Q: The target is an NAD-dependent epimerase/dehydratase family protein from Morganellaceae, possibly a single domain of it. Its sequence is: MGKKRILVLGANSYIGQNLLPALIKQGHMITAATRQLDWARAQNWPNTQCCYVDLRAAKTLNNIMTNIDIVYFLVHSMSANNNLIEQECLAALNVKNVLKHSQVKQVIYLSALQNHCCHSQHLMARKLTGEILRESKIPLT
The starting template, a 63-residue minibinder, is: GDYDYNYFRFVIEIFRYDENKNFRTTTIEYYYSKEEFDEKIDEIAEFIANAPERAEEEEPEDN

Structure prediction before any mutation:
């Protein structure tokens, strides 16, 4: 596989922190997107641009997918507030809207649930997020 | 030691178009204890980093 431009949404997650070095080792150009921008810059990842993204604030997603080939969606909110599903759906919808007008060729969505959470609102939020991202139908070039 | 019964269900979903312009969704699922997940995190990260290449190599014929 040739050199790609990769966007990682949720770069500060446990998976994201371990994924970034692996992607860099493969020779890709990375955009590490996170709400914790100062922390991301302190990692000093080579070949990596860090940017601030809050998936619930659509303006922070402007132009983030310009020239991006692959998107990793690692955002996994576990905040157990009364609008968990609404917040995760809003995030997924904002990403979907940007994907629909992009040249992105692949989307990789990662989710993790502890076993005892499988029948909860967390499972529903994960299913809805996957469905929303699938609806983007990444544009053909 | 022994694994407890409290573990993570880890799911990877890959969305892409194949060579014939058919939209494809690939789903890969793993189960890990917390200890196992932490022990294998580097291996798991490398597997995830390779996911785009593996999806491109899979033939859509009977999958």
């Amino acid at each position: 596989m040739g050199k790609k431009r990769i966007l990682v949404l949720g770069a500060n997650s446990y998976i994201g922190q371990n994924l970034l070095p692996a992607l860099i080792k493969q020779g890709h150009m990375i955009t590490a997107a996170t709400r914790q921008l100062d922390w991301a810059r302190a990692q000093n990842w080579p070949n990596t641009q860090c940017c601030y993204v809050d998936l619930r604030a659509a303006k922070t997603l402007n132009n983030i997918m310009t020239n991006i080939d692959i998107v990793y969606f690692l955002v996994h909110s576990m905040s157990a507030n009364n609008n968990l599903i609404e917040q995760e759906c809003l995030a997924a919808l904002n990403v979907k809207n940007v994907l629909k007008h992009s040249q992105v060729k692949q989307v990789i969505y990662l989710s993790a649930l502890q076993n005892h959470c499988c029948h909860s609102q967390h499972l529903m939020a994960r299913k809805l997020t996957g469905e929303i991202l699938r609806e983007s139908k990444i544009p053909l070039t | 030691g022994d694994y407890d019964y409290n573990y993570f269900r880890f799911v990877i979903e890959i969305f892409r178009y194949d060579e014939n312009k058919n939209f494809r969704t690939t789903t890969i699922e793993y189960y890990y204890s917390k200890e196992e997940f932490d022990e294998k995190i580097d291996e798991i990260a490398e597997f995830i980093a390779n996911a785009p290449e593996r999806a491109e190599e899979e033939e859509p014929e009977d999958n």
All structures and outcomes here are computed from a model's view of the interface; none is measured. Explain how R9D/E19K changes binding to the target.

A: It is predicted to boost binding, so both mutations enter the template; a variant that isn't predicted to be better leaves the template as it was. Position 9 is on the binder's first strand, where the backbone pairs with the target's Leu113. That pairing survives, and Asp9 adds a salt bridge and a backbone hydrogen bond to the target's Arg126. A likely reason is charge: arginine would repel Arg126, while aspartate attracts it. Residue 19, in a loop, has no steady target contact before or after, though the two mutations weren't separated.

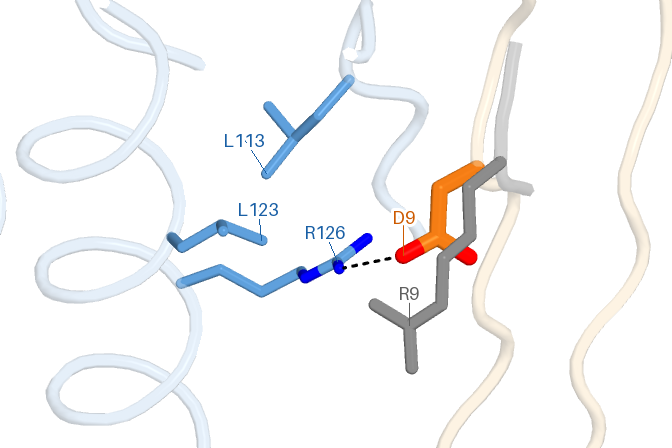
R9D beside the target's Leu113, Leu123 and Arg126, with the old side chain in gray, the new one in orange and target residues in blue. Here and below, any dashes link polar atoms that lie close in one sampled model; the discussion ignores those that don't recur across predictions.

Q: Is K34R an upgrade?

A: No, more of a sidegrade, with predicted binding about the same. Lys34 is on the first helix and has no steady contact with the target. Arg34 only grazes the target's Gln114. Both side chains are long and positively charged, so a small effect is unsurprising. The template keeps Lys34.

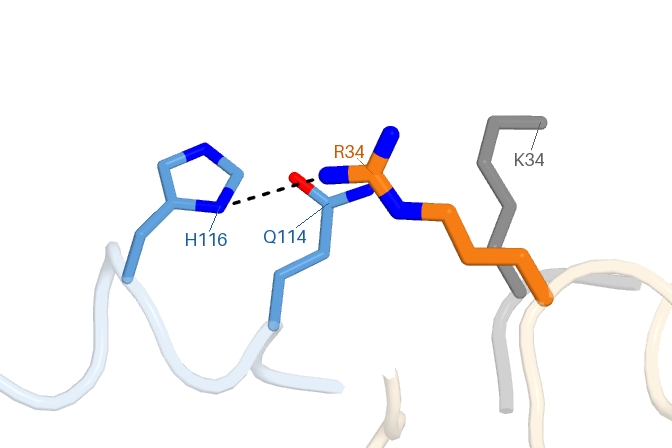
K34R beside the target's Gln114 and His116.

Q: Quick sanity check on F10A/E13D: gain, loss, or wash?

A: A predicted loss. Both positions are on the first strand. Phe10 packs against the target's Ile15, Leu110 and Ala112, whereas Ala10 has only a slight contact with Ala112. Asp13 keeps Glu13's backbone pairing and packing with the target's Tyr109. Elsewhere, Asp9 loses its bonds to Arg126. The smaller hydrophobic surface at position 10 probably contributes, but the pair doesn't show how much each mutation costs.

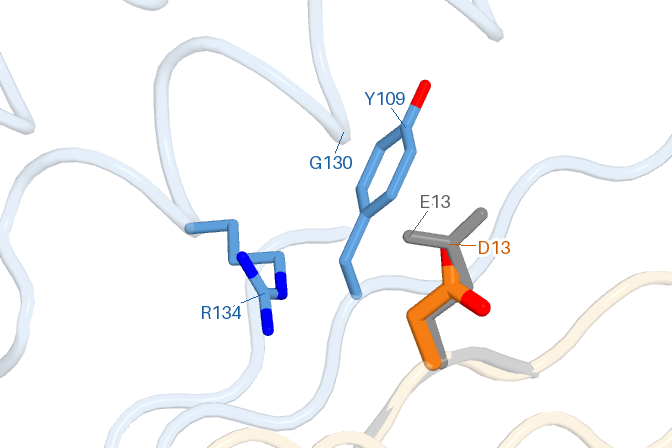
E13D beside the target's Tyr109, Gly130 and Arg134.

Q: Could you give me your best estimate of whether I41M strengthens, weakens or preserves binding to the target?

A: Preserves it, by this computed estimate. Ile41 sits on the first helix, packed against the target's Tyr14 and Asn18, and Met41 packs against the same two residues. Both side chains are hydrophobic and of similar size, which probably explains the tie. Ile41 stays in the template.

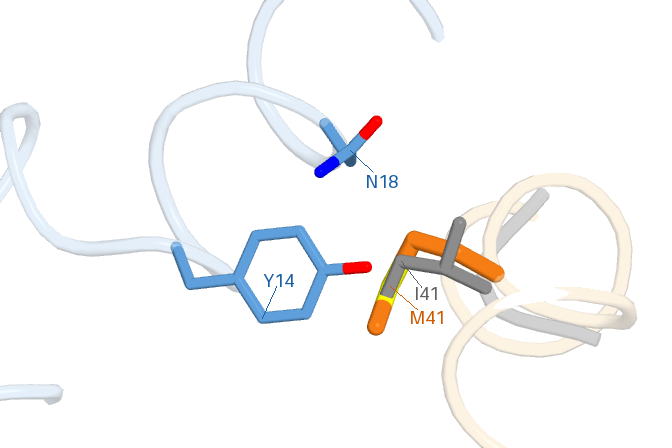
I41M beside the target's Tyr14 and Asn18.

Q: What's the verdict on F23L/E46T?

A: Unfavourable, with much weaker binding predicted. Phe23, on the second strand, packs against the target's Arg134 and Lys137; Leu23 keeps only a faint contact with Arg134. On the first helix, Glu46 forms a salt bridge with the target's Lys25, and Thr46 has no steady contact at all. Losing an aromatic ring at one site and a negative charge at the other plausibly hurts, but the two effects can't be told apart.

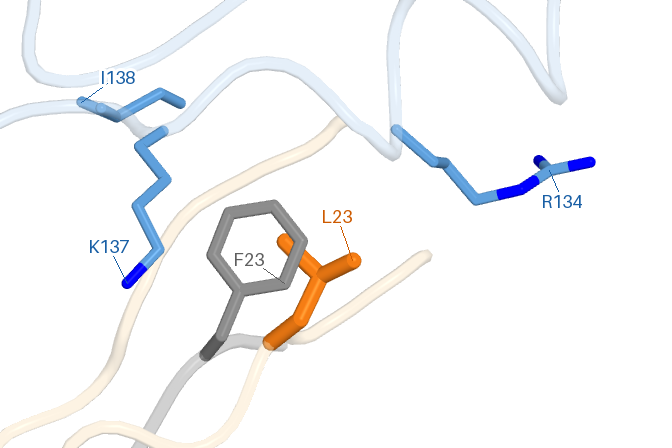
F23L beside the target's Arg134, Lys137 and Ile138.

Q: Would swapping the template for the A49D variant improve binding to the target?

A: No, a predicted setback, and here one mutation accounts for it. Ala49 is on the first helix, packed against the target's Ala22 and Leu23. Asp49 leaves them and lightly touches Gly2 and Lys4 instead, while the whole binder shifts. Nearby, Ala45 loses its packing on Asn18 and Ile48 its packing on Leu19. The likely problem is a charged group placed where the target offers small, greasy side chains.

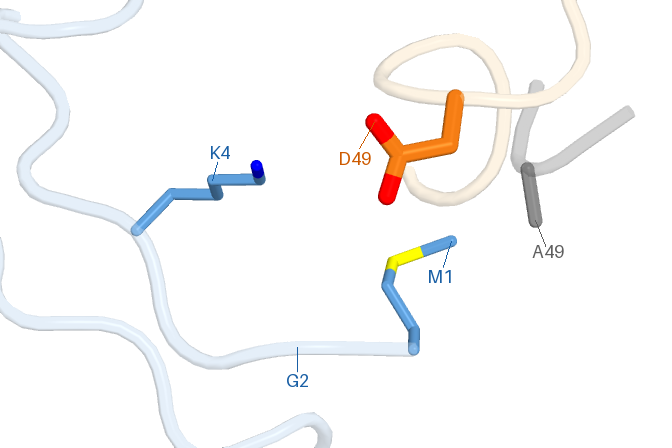
A49D beside the target's Met1, Gly2 and Lys4, with the old binder laid onto the new pose.

Q: Explain how F37A/D38A/E56T changes binding to the target.

A: It is predicted to erode binding badly. All three positions are on the first helix. Phe37 packs against the target's Tyr14 and Ile15, but Ala37 hardly reaches Ile15. Asp38 hydrogen-bonds to Tyr14; Ala38 can only pack against it. Glu56 has just a light contact with Met1 and Gln106, which Thr56 loses. The binder also shifts, and Asp9 loses its bonds to Arg126. Removing the aromatic ring and the polar partner for Tyr14 probably matters, though the shares of the three mutations are unknown.

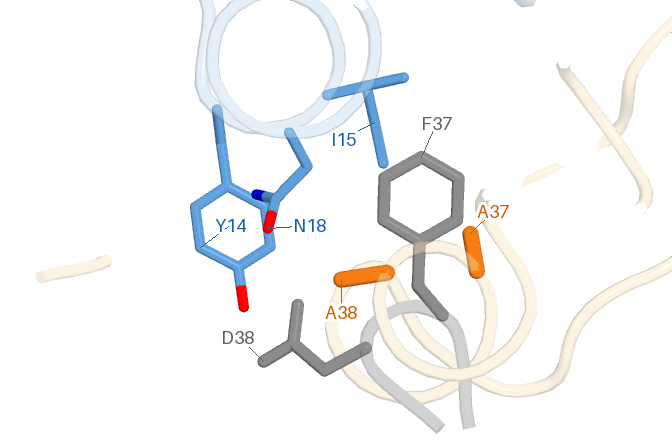
F37A and D38A beside the target's Tyr14, Ile15 and Asn18, with the old binder laid onto the new pose.

Q: Is Y7F/E13L/A45L an upgrade?

A: No, a steep downgrade in the prediction. In the template, Tyr7 lightly touches the target's Leu113, Gln114 and Asn115, Glu13 pairs with and packs on Tyr109, and Ala45 on the first helix packs against Asn18. For the variant, the model can't settle on a reliable placement, so there are no new contacts to interpret. Leucine lacks glutamate's charge at 13 and is bulkier than alanine at 45; either could contribute, but nothing here isolates the cause.

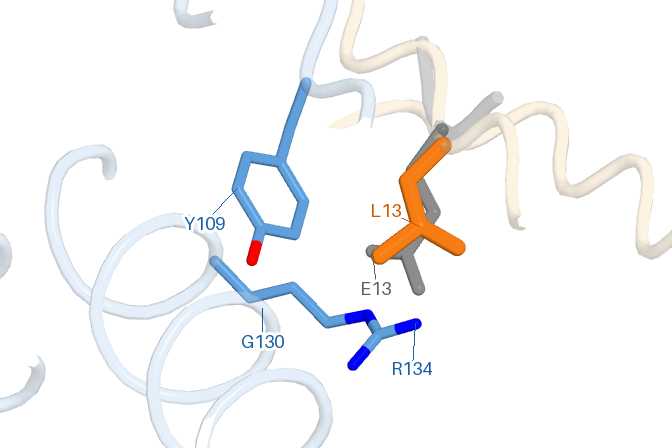
E13L beside the target's Tyr109, Gly130 and Arg134.

Q: Quick sanity check on F10L: gain, loss, or wash?

A: A predicted gain, and Leu10 joins the template. Phe10 packs against the target's Ile15, Leu110 and Ala112, while Leu10 is left with Ala112 alone. Binding is therefore predicted to improve despite fewer listed contacts. A smaller side chain that is still hydrophobic may simply fit better here, but the contacts themselves don't explain the gain.

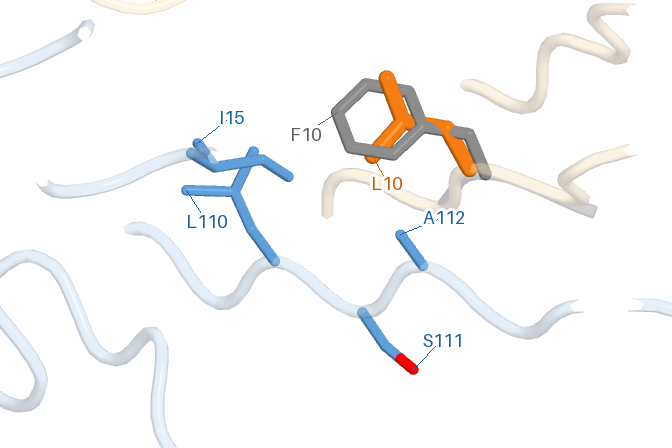
F10L beside the target's Ile15, Leu110, Ser111 and Ala112.

Q: Could you give me your best estimate of whether I14W/T25E/E56R strengthens, weakens or preserves binding to the target?

A: Weakens it greatly, by this computed estimate. On the first strand, Trp14 packs against the target's Ile108 just as Ile14 does. On the second, Thr25 merely grazes Arg134, whereas Glu25 forms a salt bridge with it. Arg56, on the helix, loses Glu56's light contacts with Met1, Lys4 and Gln106. Leu10 and Lys21 also lose their packing on Ala112 and Leu140. Tryptophan's bulk may disturb its surroundings, but the new salt bridge clearly doesn't rescue the set, and the culprit isn't isolated.

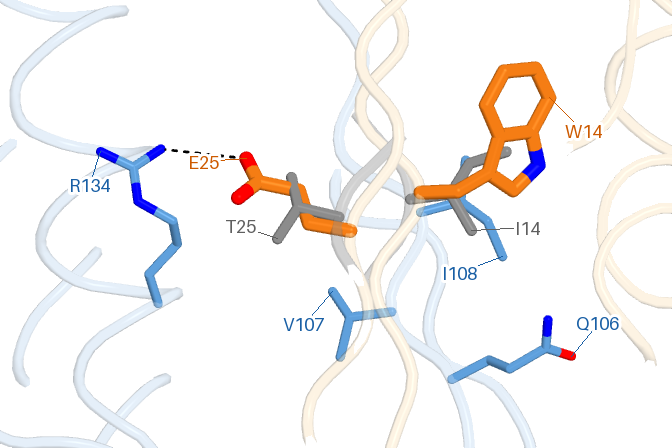
I14W and T25E beside the target's Gln106, Val107, Ile108 and Arg134.

Q: What's the verdict on F8H/L10Q/F15L?

A: Unfavourable, with much weaker binding predicted. All three sit on the first strand. Phe8's packing on the target's Gln114 becomes a faint touch on Leu113 from His8. Gln10 packs on Asn115 instead of Ala112. Phe15 pairs with Val107 and packs on Val107, Leu133 and Arg134, but Leu15 loses the pairing and most of that packing. The binder shifts, and Asp9 lets go of Arg126. Replacing hydrophobic side chains with polar ones at 8 and 10 probably suits this surface poorly, though the three changes can't be ranked.

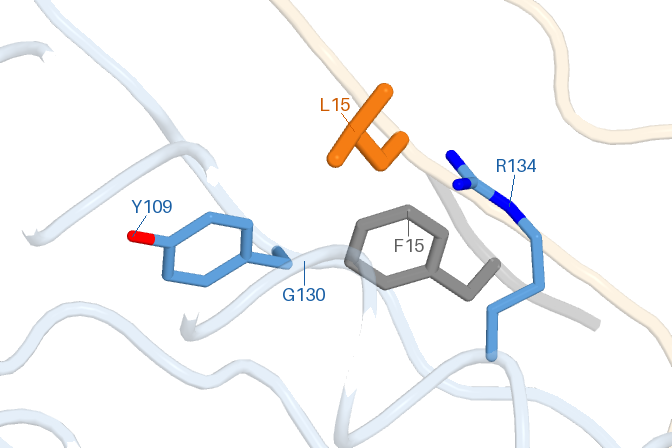
F15L beside the target's Tyr109, Gly130 and Arg134, with the old binder laid onto the new pose.

Q: Would swapping the template for the E13D/Y17T variant improve binding to the target?

A: No, a setback is predicted. Asp13 keeps the backbone pairing and packing with the target's Tyr109 but loses Glu13's salt bridge with Arg134. Tyr17, at the end of the same strand, packs on Ile138 and Leu140, and its side chain bonds to the backbone of Lys137 and Ile138. Thr17 gives that up for a backbone pairing with Lys105. Both replacements are shorter, which probably limits their reach, but they were tried together.

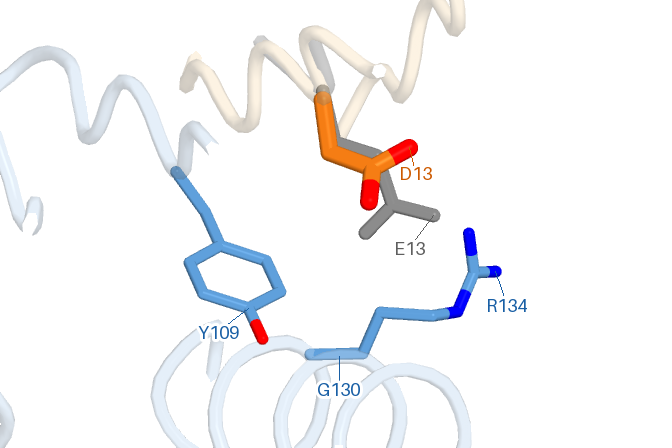
E13D beside the target's Tyr109, Gly130 and Arg134.

Q: Explain how F15L/D38L/A49I changes binding to the target.

A: It is predicted to erode binding severely. Leu15 keeps Phe15's pairing with the target's Val107 and its packing on Val107, Leu133 and Arg134. On the helix, Leu38 packs on Asn18 and gives up Asp38's hydrogen bond to Tyr14. Ile49 still packs on Leu23 and adds His28 and Tyr72, but loses Ala22 and the backbone bond to Tyr72. Leucine can't replace aspartate's polar bond, a plausible part of the loss, though no single mutation can be blamed.

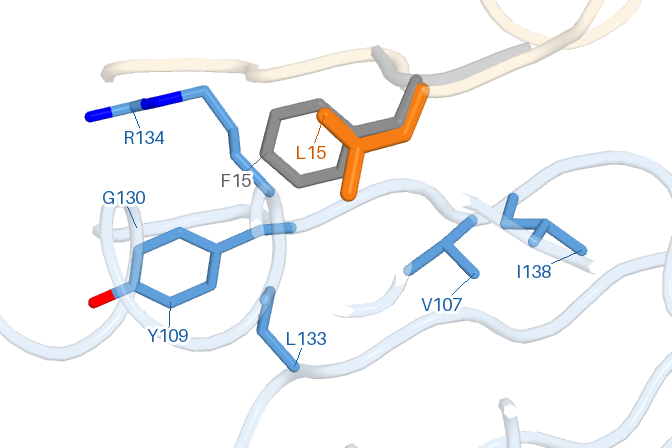
F15L beside the target's Val107, Tyr109, Gly130, Leu133, Arg134 and Ile138.

Q: Is I12M/F15W/E56Q an upgrade?

A: No, a downgrade is predicted. On the first strand, Met12 keeps Ile12's packing on the target's Leu110 and adds Ile108, while Trp15 keeps all of Phe15's listed contacts. Gln56 loses Glu56's light touches on the helix. Elsewhere, Tyr17 loses its bond to the backbone of Lys137, and Pro52 loses its backbone bond to Gln106. The mutated positions look nearly intact, so the contacts don't say which change is responsible.

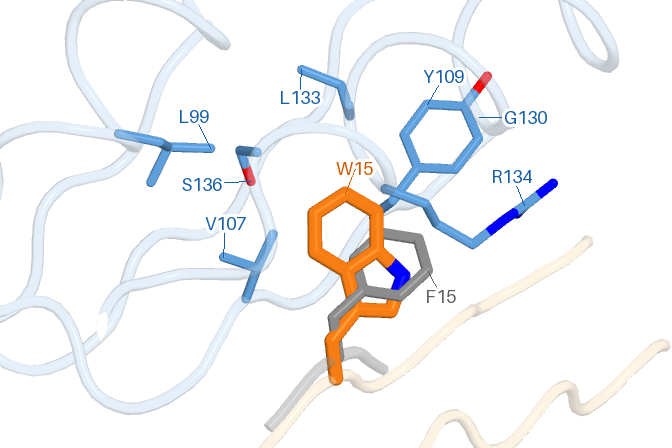
F15W beside the target's Leu99, Val107, Tyr109, Gly130, Leu133, Arg134 and Ser136.

Q: Quick sanity check on F8V/V11T/F15Y: gain, loss, or wash?

A: A predicted gain, and all three mutations enter the template. They lie on the first strand. Val8 packs on the target's Ala112 where Phe8 packs on Gln114. Thr11 keeps Val11's backbone pairing with Ser111 and packing on Arg126, and adds a hydrogen bond to Arg126. Tyr15 keeps all of Phe15's contacts and adds packing on Tyr109. Binder Glu29 also gains a salt bridge with Arg126. Threonine's added polarity beside a charged arginine is one likely help, but credit can't be divided among the three.

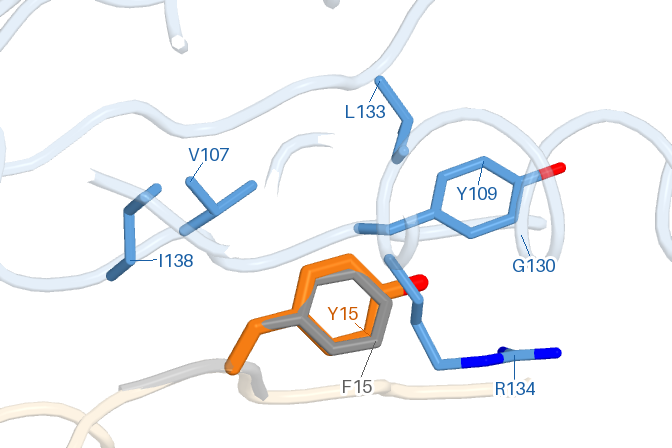
F15Y beside the target's Val107, Tyr109, Gly130, Leu133, Arg134 and Ile138.

Q: Could you give me your best estimate of whether I14M/P52I/E53D strengthens, weakens or preserves binding to the target?

A: Weakens it, by this computed estimate. Met14 still packs on the target's Ile108, and Asp53, on the helix, still packs on Met1. The visible change is at 52: Pro52 packs on Met1, Ile70 and Tyr72 and has a backbone bond to Gln106, whereas Ile52 keeps only Ile70 and Tyr72. Those lost contacts probably contribute, without proving that P52I alone is to blame.

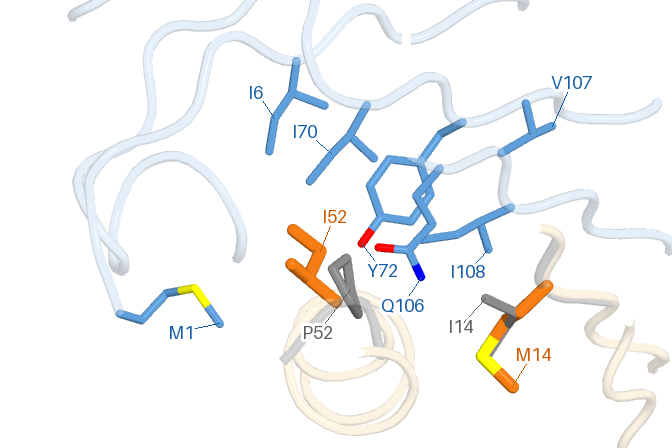
I14M and P52I beside the target's Met1, Ile6, Ile70, Tyr72, Gln106, Val107 and Ile108.

Q: What's the verdict on R16W?

A: Unfavourable, with weaker binding predicted, and the mutation stands alone. Arg16, on the first strand, packs on the target's Gln106, and so does Trp16. Next door, Tyr17 loses its bond to the backbone of Ile138 and packs on Lys137 instead. Tryptophan's bulk may disturb that neighbour, though this is a modest explanation for the result.

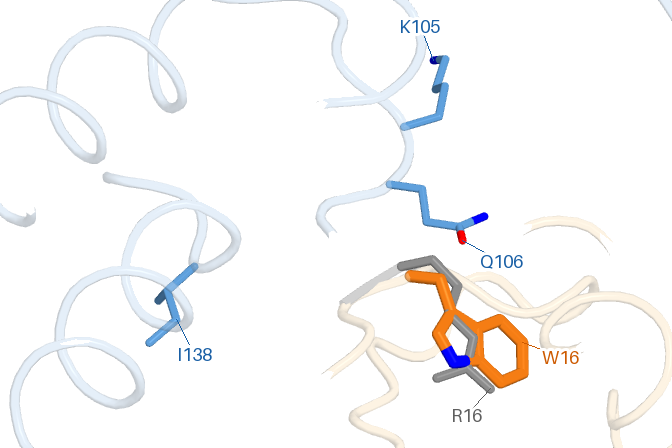
R16W beside the target's Lys105, Gln106 and Ile138.

Q: Would swapping the template for the E13D/Y17T/D62E variant improve binding to the target?

A: No, a setback is predicted. Asp13 keeps its pairing with the target's Tyr109 but trades Glu13's salt bridge with Arg134 for one with Arg126, while Asp9 loses its own bonds to Arg126. Thr17 still bonds to the backbone of Ile138 and packs on Leu140, but loses Tyr17's bond to Lys137 and packing on Ile138. Residue 62, in a loop, has no steady contact either way. Moving one negative charge to Arg126 at another's expense probably gains little, though the mutations remain unseparated.

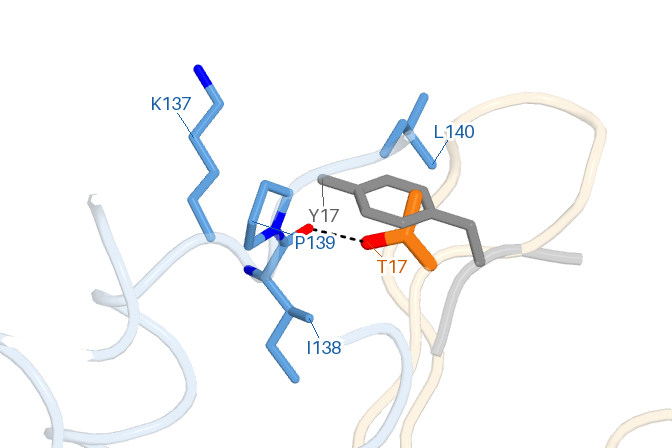
Y17T beside the target's Lys137, Ile138, Pro139 and Leu140.

Q: Which design is the overall best?

A: The template carrying R9D/E19K, F10L and F8V/V11T/F15Y, predicted to bind far better than the start. Its sequence is: GDYDYNYVDLTIEIYRYDKNKNFRTTTIEYYYSKEEFDEKIDEIAEFIANAPERAEEEEPEDN

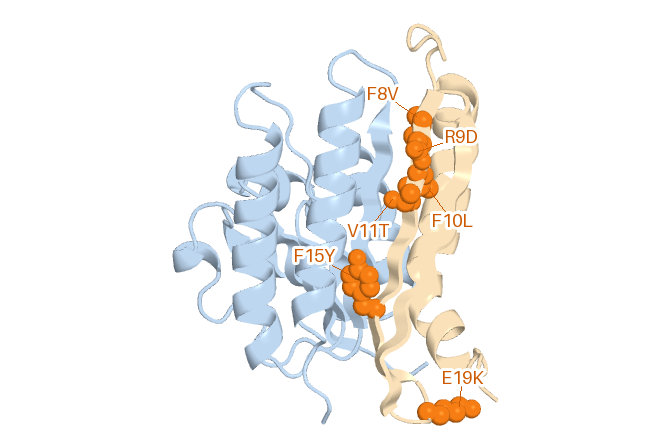
The whole final complex, with the target in pale blue, the binder in pale orange and the side chains that differ from the start as orange spheres.

Q: What does this target want from a binder?

A: The predictions favor a first strand that pairs with target residues 107 to 115 and carries side chains matched to each neighbour. Near Arg126, they favor acidic Asp9 and polar Thr11. At position 10, a mid-sized hydrophobic is best: leucine beats phenylalanine on its own, while alanine and glutamine appear only in losing sets. Tyrosine is the favored choice at 15, since leucine and tryptophan occur only in losing sets, and Val8 arrives in the same winning set as Tyr15. Keep Glu13 near Arg134 and Tyr17 near the 137 to 140 loop; their replacements always fail in combination, so the evidence is suggestive. Keep Arg16, because tryptophan alone is predicted to hurt.

On the helix, the predictions favor small, uncharged Ala49 against Ala22 and Leu23, and aspartate there is a clear thing to avoid. Phe37 and Asp38 facing Tyr14, Glu46 facing Lys25, Pro52 near Met1, and Phe23 on the second strand all look worth keeping, though each was tested only alongside other changes. Positions 34 and 41 tolerate the similar side chains tried. Above all, an added contact doesn't guarantee a better prediction, and F10L shows that a lost one needn't mean a worse one.